The target is a cell division protein from Flavobacteriaceae.

Target sequence: MSIIHLETIINAPLAAVFKLSLNIDFHMQSMDQSQEKAIAGVTSGYIKKGETVTWRGKHFGLWLTHTSLITEYKPYTSFVDEMTNGRFKSFHHKHIFTDQNGGTKMQDIITYKTPYGLAGDFFDKTVLYNYLTRLIKKRNAHLKYTLENGGDSAFAKA

Starting minibinder: DDDDDDDETRRVRFEALRILFIFVMGTPDIPNAAEIMEDRFRRLLRRSSPKNRRFVRFVLRQARKIARARARR

Predicted starting complex, target first:
């Protein structure tokens, strides 16, 4: 079992950060490198508790699918998505939002298991953990940039 | 920095880990997946300088461990 814990300080109102984090169109835009596309479930707009989205993305030249279900939702506080179909044995992503001096501290807690247990530990340690961490950091950097540069007004109105 | 040896090492290490990623994350039920993985590592070894072959062989050994675990399913 591996745990990725990231903190991102975003100089933007908590409500704006929370809502944009649930926007399917933003996710696709922020994951441009992997050419992420929502192919099933909620394919645009905002995803809600009990809904799913199936992602198809390109990773190292390989097209992979991953289905996430929103299992927990506490308005302007936290939400959880969990894998229901994909290449992991399990994948759980908690998103936590706290007010910090008029801005927002966003925390990502990702807990996952590979299907090969101990045989997969080298793969996880050297490839998967670092790759996932980089993907989420890139998404978070796009979120921070968008919100801090007035992007929430343009994105919210568009 | 600008060290040419560092650049080759980065490329070879990246390619070795890329082969591992494709093998592990690809469809595990593809026939001959392990054979394809072995062939890709052999080709990488042939074009790698001696200083980088130790790393490539180590990654290949890890891929073989995963192949054996997969075969027991």
């Amino acid at each position: 079992m591996s745990i990725i814990h990231l903190e991102t300080i975003i100089n933007a109102p908590l409500a704006a950060v929370f809502k944009l984090s649930l926007n399917i169109d933003f996710h696709m835009q922020s994951m441009d490198q992997s050419q992420e596309k929502a192919i099933a479930g909620v394919t645009s707009g905002y995803i809600k508790k009990g809904e799913t989205v199936t992602w198809r993305g390109k990773h190292f030249g390989l097209w992979l699918t991953h289905t996430s279900l929103i299992t927990e939702y506490k308005p302007y506080t936290s939400f959880v998505d969990e894998m229901t179909n994909g290449r992991f044995k399990s994948f759980h992503h908690k998103h936590i939002f706290t007010d910090q001096n008029g801005g927002t501290k966003m925390q990502d807690i990702i807990t996952y298991k590979t299907p090969y247990g101990l045989a997969g530990d080298f793969f996880d340690k050297t490839v998967l953990y670092n790759y996932l961490t980089r993907l989420i950091k890139k998404r978070n950097a796009h979120l921070k940039y968008t919100l801090e540069n007035g992007g929430d007004s343009a994105f919210a109105k568009a | 920095d600008d060290d040419d040896d560092d650049d080759e090492t980065r490329r070879v290490r990246f390619e070795a880990l890329r082969i591992l990623f494709i093998f592990v994350m690809g469809t595990p039920d593809i026939p001959n997946a392990a054979e394809i993985m072995e062939d890709r590592f052999r080709r990488l070894l042939r074009r790698s300088s001696p200083k980088n072959r130790r790393f490539v062989r180590f990654v290949l050994r890890q891929a073989r461990k995963i192949a054996r675990a997969r075969a027991r399913r």

All structures and binding effects described here are computed predictions, and none has been measured.

The first step is Q62H, and the predicted verdict is neutral for binding. Position 62 is on the binder's third helix, where glutamine and histidine both rest against the target's F122. The ring finds no new partner, and elsewhere binder M25 loses touch with target L64. The starting sequence remains the working design.

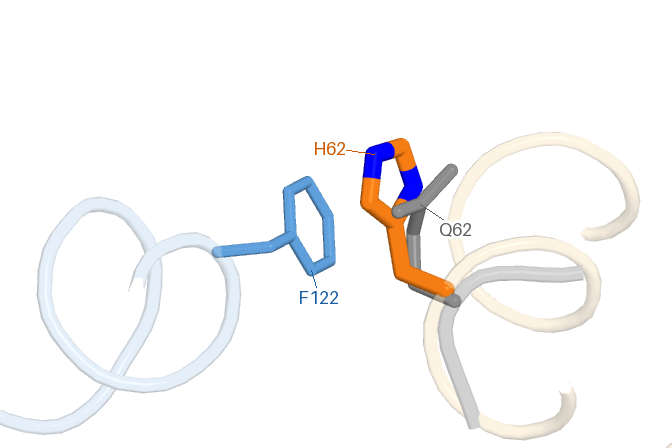
Q62H beside target F122, with the old side chain in gray, the new one in orange and the target in blue. Each close-up shows one of several predicted models, with close polar atoms joined by dashes; only those that persist from model to model count as bonds in the text.

Following L17R, predicted affinity for the target increases. On binder helix 1, the arginine lies against target V127 just as the leucine does, plausibly using the nonpolar stem of its side chain while its charge stays in water. Binder M25 also slips off target L64, so the contacts don't explain the gain. R17 goes into the working design.

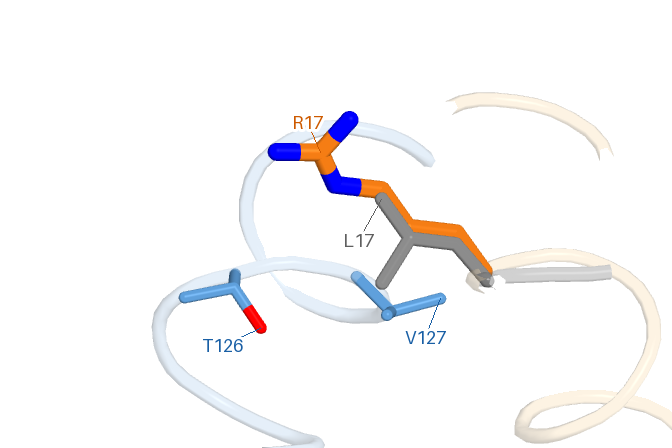
L17R with target residues T126 and V127.

Q62A leaves the binder's modelled hold on the target about as it was. Even alanine reaches target F122, which suggests that the glutamine's amide adds little here. Elsewhere, binder M25 regains target L64 and the backbone of binder G26 hydrogen-bonds to target R87, while binder L20 loses F122. The working design keeps Q62.

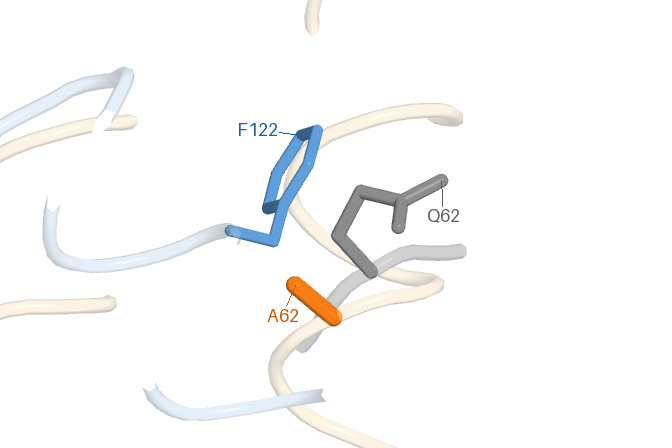
Q62A next to the target's F122.

When you put M25E/I66Q into the binder, expected affinity falls sharply, and the variant can't be placed reliably on the target. In the working design, M25 on helix 1 lies against target R87 and F123, with a backbone hydrogen bond to R87, and I66 on helix 3 touches target A119. Both swaps replace nonpolar groups with polar ones that are costly to take out of water. That is a likely cause, though the two effects can't be separated, and both swaps are dropped.

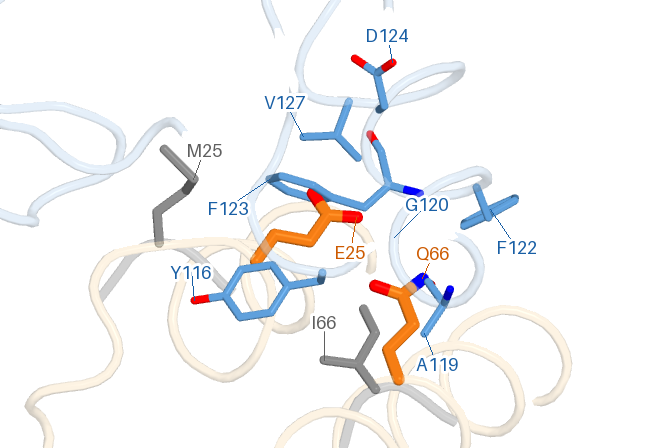
M25E/I66Q laid onto the earlier design's pose, near target Y116, A119, F122 and F123.

The next change is P28Q/I66F, and the computed verdict is destabilizing for binding. In the binder loop after helix 1, Q28 keeps the proline's contact with target R87 and adds a hydrogen bond to it. F66 extends past target A119 to Y116 and G120, and binder L20 picks up target V127. However, binder R70 loses its hydrogen bond to Y116. That loss, the bulkier ring or a loop made floppier without proline could each outweigh the added contacts. Neither swap is kept.

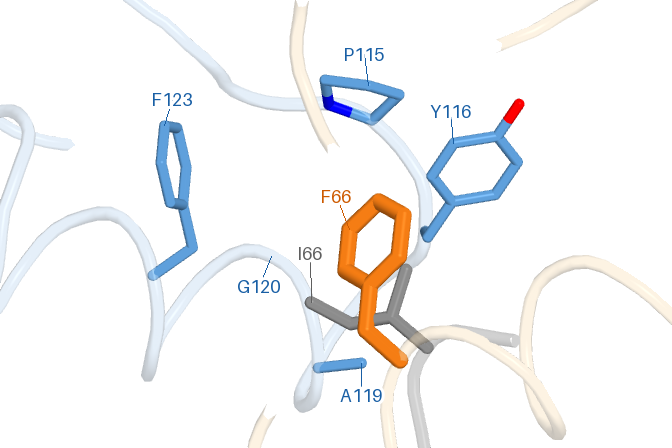
I66F among target P115, Y116, A119, G120 and F123.

With M25N, predicted affinity decreases steeply relative to the working design, and no dependable bound arrangement emerges. This time the effect belongs to position 25 alone. Asparagine has the same backbone groups to offer target R87, so the problem is probably its side chain, which is too short and polar to replace methionine against target F123 and R87. M25 stays.

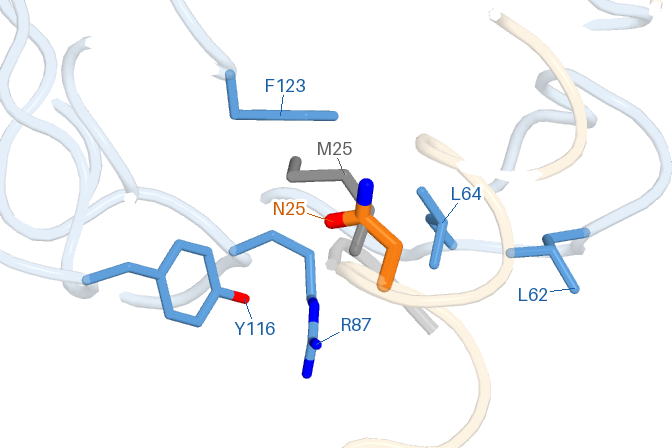
M25N with target L62, L64, R87, Y116 and F123.

I66V leaves the computed grip essentially unchanged. Valine is smaller but still branched and nonpolar, and it touches target Y116 as well as A119. Meanwhile, binder R17 gains a hydrogen bond to the backbone of target T126, and binder L20 trades target F122 for V127. The site seems to tolerate a conservative trim, but the working design retains I66.

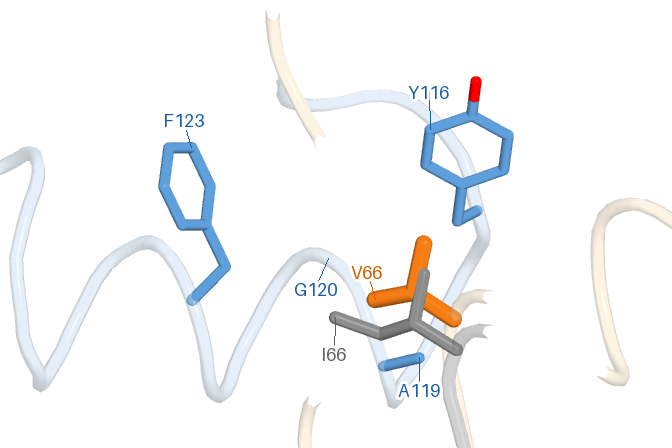
I66V near target Y116, A119, G120 and F123.

Put F21Y into the binder and predicted affinity holds. F21 projects from helix 1 into a largely hydrophobic patch formed by target H59, F60, L64, F123 and V127. Tyrosine preserves all of these contacts and also reaches target Y131, while binder R17 hydrogen-bonds to the backbone of target T126. There is apparently room for the hydroxyl but no clear reward for it, so F21 stays.

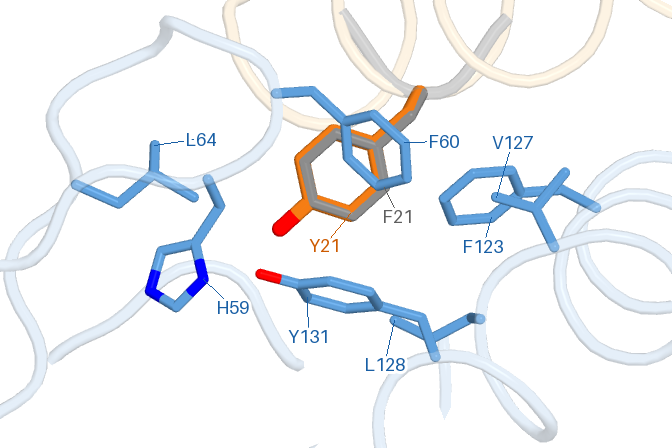
F21Y surrounded by target H59, F60, L64, F123, V127 and Y131.

For F21M, the predicted verdict is strongly destabilizing for binding. The variant has no trustworthy position on the target, so there are no new contacts to read. Methionine is hydrophobic, but it is also flexible and lacks a flat face to present to target F60 and F123. Since tyrosine is tolerated, the ring's shape probably matters as well as its greasiness. The swap is discarded.

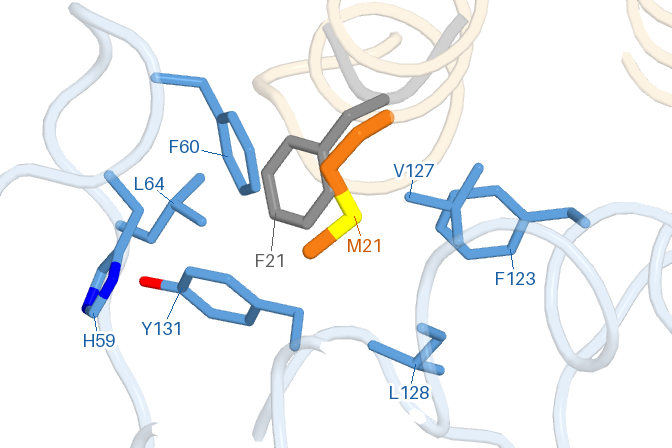
F21M with target H59, F60, L64, F123, V127 and Y131.

Modelled affinity decreases greatly after G26F, and the binder's placement becomes uncertain. G26 sits in the loop just past helix 1 and only grazes target L62. That may look like space to fill, but glycine at a helix end often adopts backbone angles that other residues find difficult. A phenylalanine could strain the turn or crowd the target. The glycine is retained.

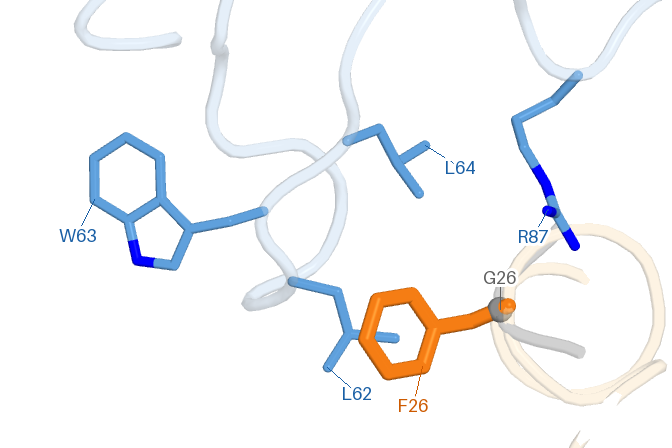
G26F beside target L62, W63, L64 and R87.

R18V/A69I makes the predicted hold tighter. On helix 1, valine gives up the arginine's hydrogen bond to the backbone of target F60 but still sits against that residue. On helix 3, where alanine just brushes target A119, isoleucine reaches target Y116. Binder M25 also recovers target L64. Each swap sets a branched nonpolar side chain beside an aromatic residue, a plausible source of the gain, although this step can't divide the credit. Both join R17 in the working design.

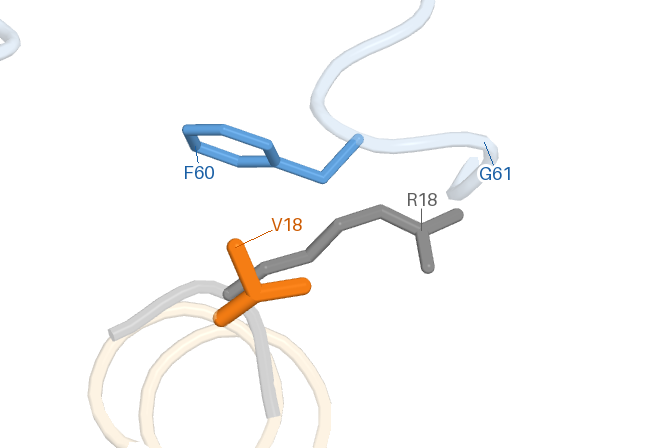
R18V next to target F60 and G61.

When you put Q62H into this working design, computed affinity rises. Histidine contacts target F122 as glutamine does, and the only other difference is that binder K65 eases away from target A119. Ring-to-ring packing might help, but the same swap is neutral in the starting sequence, and the contacts don't account for the difference. Its value seems to depend on the swaps accepted in between. H62 is carried forward.

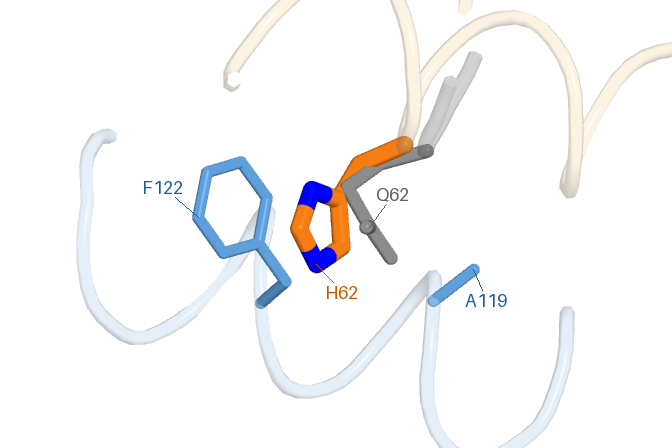
Q62H with target A119 and F122.

The verdict on R17T/I66W is a large predicted destabilization of binding, with no credible model of the complex. Threonine may be too short to replace R17 against target V127, and it is a poorer helix former. Tryptophan may be too large for the space I66 occupies by target Y116 and A119. Either or both could be responsible, and neither is adopted.

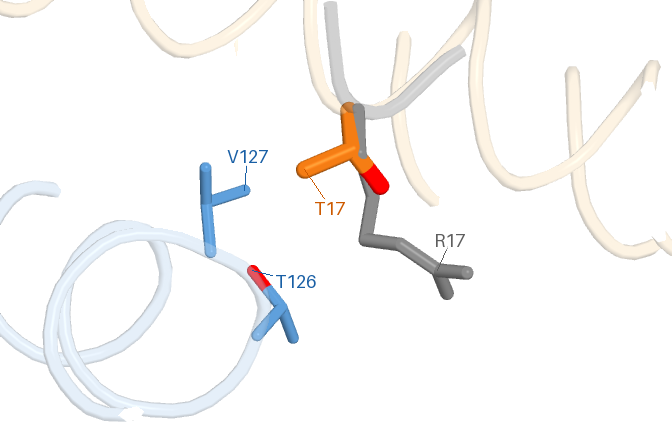
R17T laid onto the earlier design's pose, beside target T126 and V127.

Following F23V/K65A, expected affinity decreases by a wide margin. The contacts offer no explanation. Position 23 on helix 1 has no consistent target partner before or after, position 65 on helix 3 only skims target A119 either way, and binder F21 even gains target L62. One possibility is that the original side chains support the binder's own fold, for instance through F23 packing between helices. The working design keeps F23 and K65.

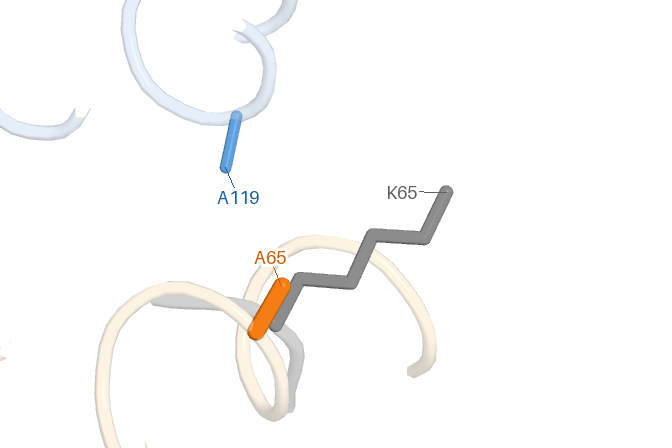
K65A near the target's A119.

M25R/I66N leaves the modelled hold far looser, and the binder has no well-defined seat on the target. In the working design, M25 lies against target L64, R87 and F123, and I66 against target Y116 and A119. Arginine would bring a positive charge close to R87, while asparagine would put a polar amide into a nonpolar contact. The result fits the other losses involving M25, though it isolates neither swap. Both are rejected.

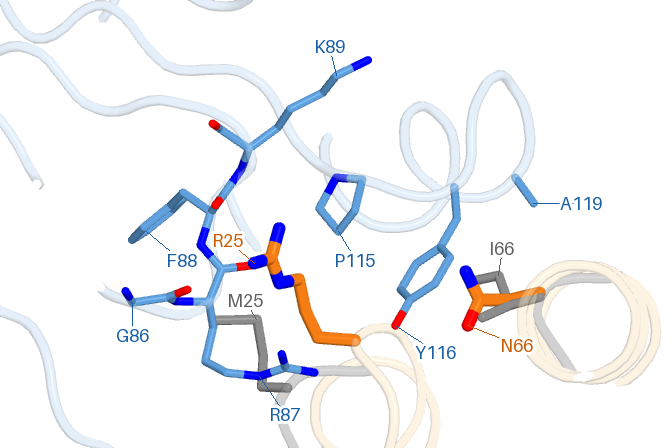
M25R/I66N laid onto the earlier design's pose, near target R87, F88, Y116 and A119.

Put V18R into the binder and predicted affinity falls a long way. The restored arginine touches target F60 and remakes the hydrogen bond to its backbone, yet valine does much better without that bond. Perhaps immobilizing and partly desolvating a long charged side chain costs more than the bond repays. This reversal shows that V18 matters in the current background, though it doesn't tell you what I69 contributes. V18 stays.

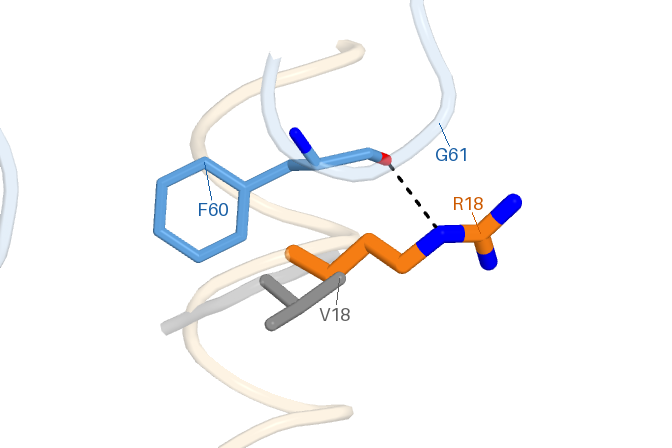
V18R alongside target F60 and G61.

For V24A, the computed verdict is destabilizing for binding. Near the end of helix 1, valine bridges target Y116 and F123 while its backbone hydrogen-bonds to target R87. Alanine keeps only the F123 contact. Because the backbone bond disappears too, the valine's bulk probably helps position this end of the helix as well as filling space. The swap is not kept.

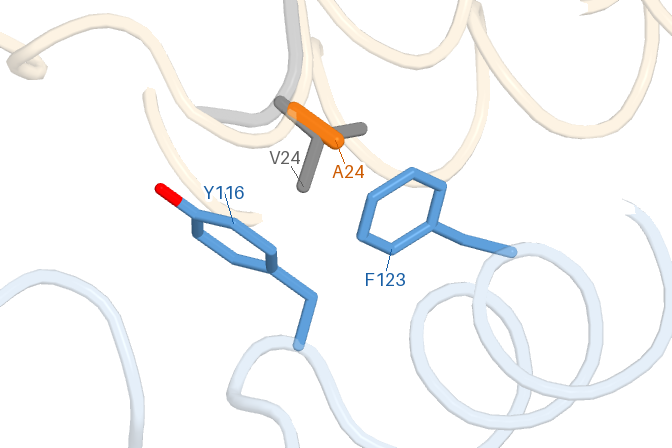
V24A with target Y116 and F123.

Predicted affinity decreases heavily with F21W/I69Y. Tryptophan adds a hydrogen bond to the backbone of target H59 and reaches target L128 but loses L64, while Y69 contacts target Y116 as isoleucine does. Binder V24 and G26 both lose their backbone hydrogen bonds to target R87. Binder R70 is no longer close to the like charge of R87, but any relief is evidently insufficient. The larger rings may push the binder out of register, though neither can be blamed alone. F21 and I69 remain.

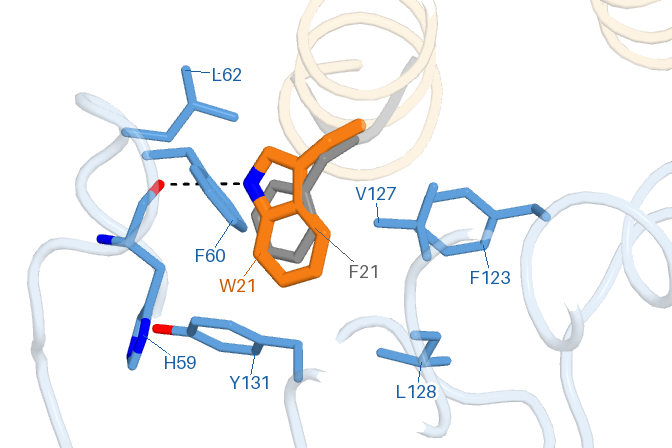
F21W among target H59, F60, F123, V127, L128 and Y131.

V59Y leaves the expected hold much as it was. From helix 3, tyrosine keeps the valine's contact with target F122 and extends to T126, while binder R70 loses its hydrogen bond to target Y116. The gain and the loss may roughly cancel, and the working design keeps V59.

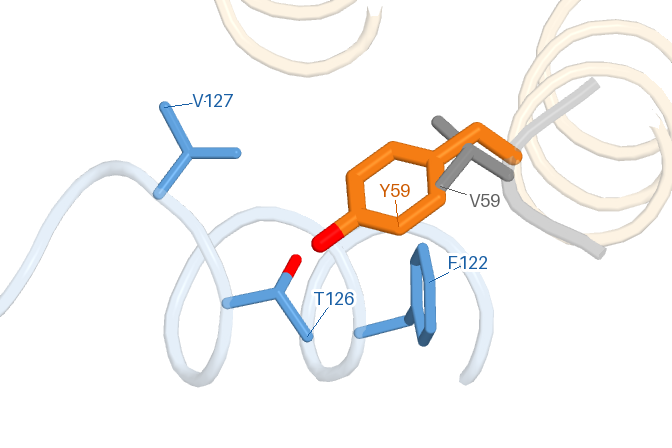
V59Y beside target F122, T126 and V127.

The best design overall carries L17R/R18V/Q62H/A69I. It is predicted to bind far better than the starting sequence, and its interface is modelled with confidence.

Final minibinder: DDDDDDDETRRVRFEARVILFIFVMGTPDIPNAAEIMEDRFRRLLRRSSPKNRRFVRFVLRHARKIARIRARR

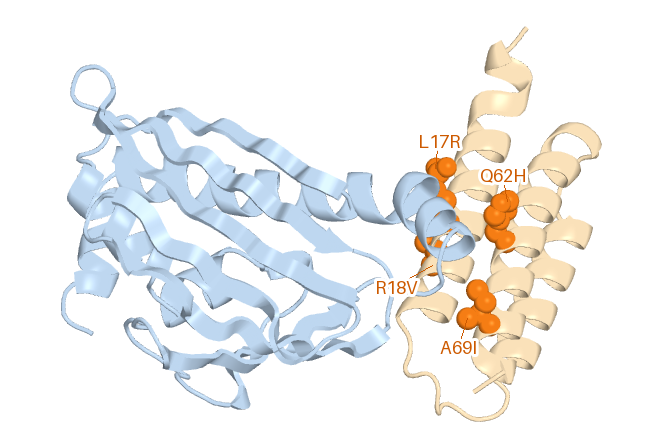
The whole final complex, with the target in pale blue, the binder in pale orange and the side chains that differ from the start as orange spheres.

For this target, the predictions favor a closely fitted, mostly nonpolar face built from binder helices 1 and 3. At its center, position 21 wants phenylalanine or tyrosine against target H59, F60, L64, F123 and V127. Binder V24 and M25 extend that surface across target Y116, F123 and L64, and their backbones, with that of G26, hydrogen-bond to target R87. Valine is preferred over arginine at binder position 18, beside target F60, whereas arginine is preferred over leucine at position 17, beside target V127.

On helix 3, binder F58, V59 and H62 gather around target F122, with histidine showing a benefit only in the later background. Position 66 suits isoleucine or valine against target Y116 and A119. Binder I69 and R70 also cover Y116, although neither contribution is isolated.

The predictions argue against polar or charged residues at binder position 25, methionine at 21, alanine at 24 and a bulky replacement for G26. Less directly, because the evidence comes from paired swaps, they discourage polar or large aromatic residues at 66, along with F21W/I69Y and F23V/K65A. Extra contacts and hydrogen bonds repeatedly fail to improve predicted binding, so the favored side chains are those that fit the nonpolar surface while preserving the backbone bonds to the target's R87.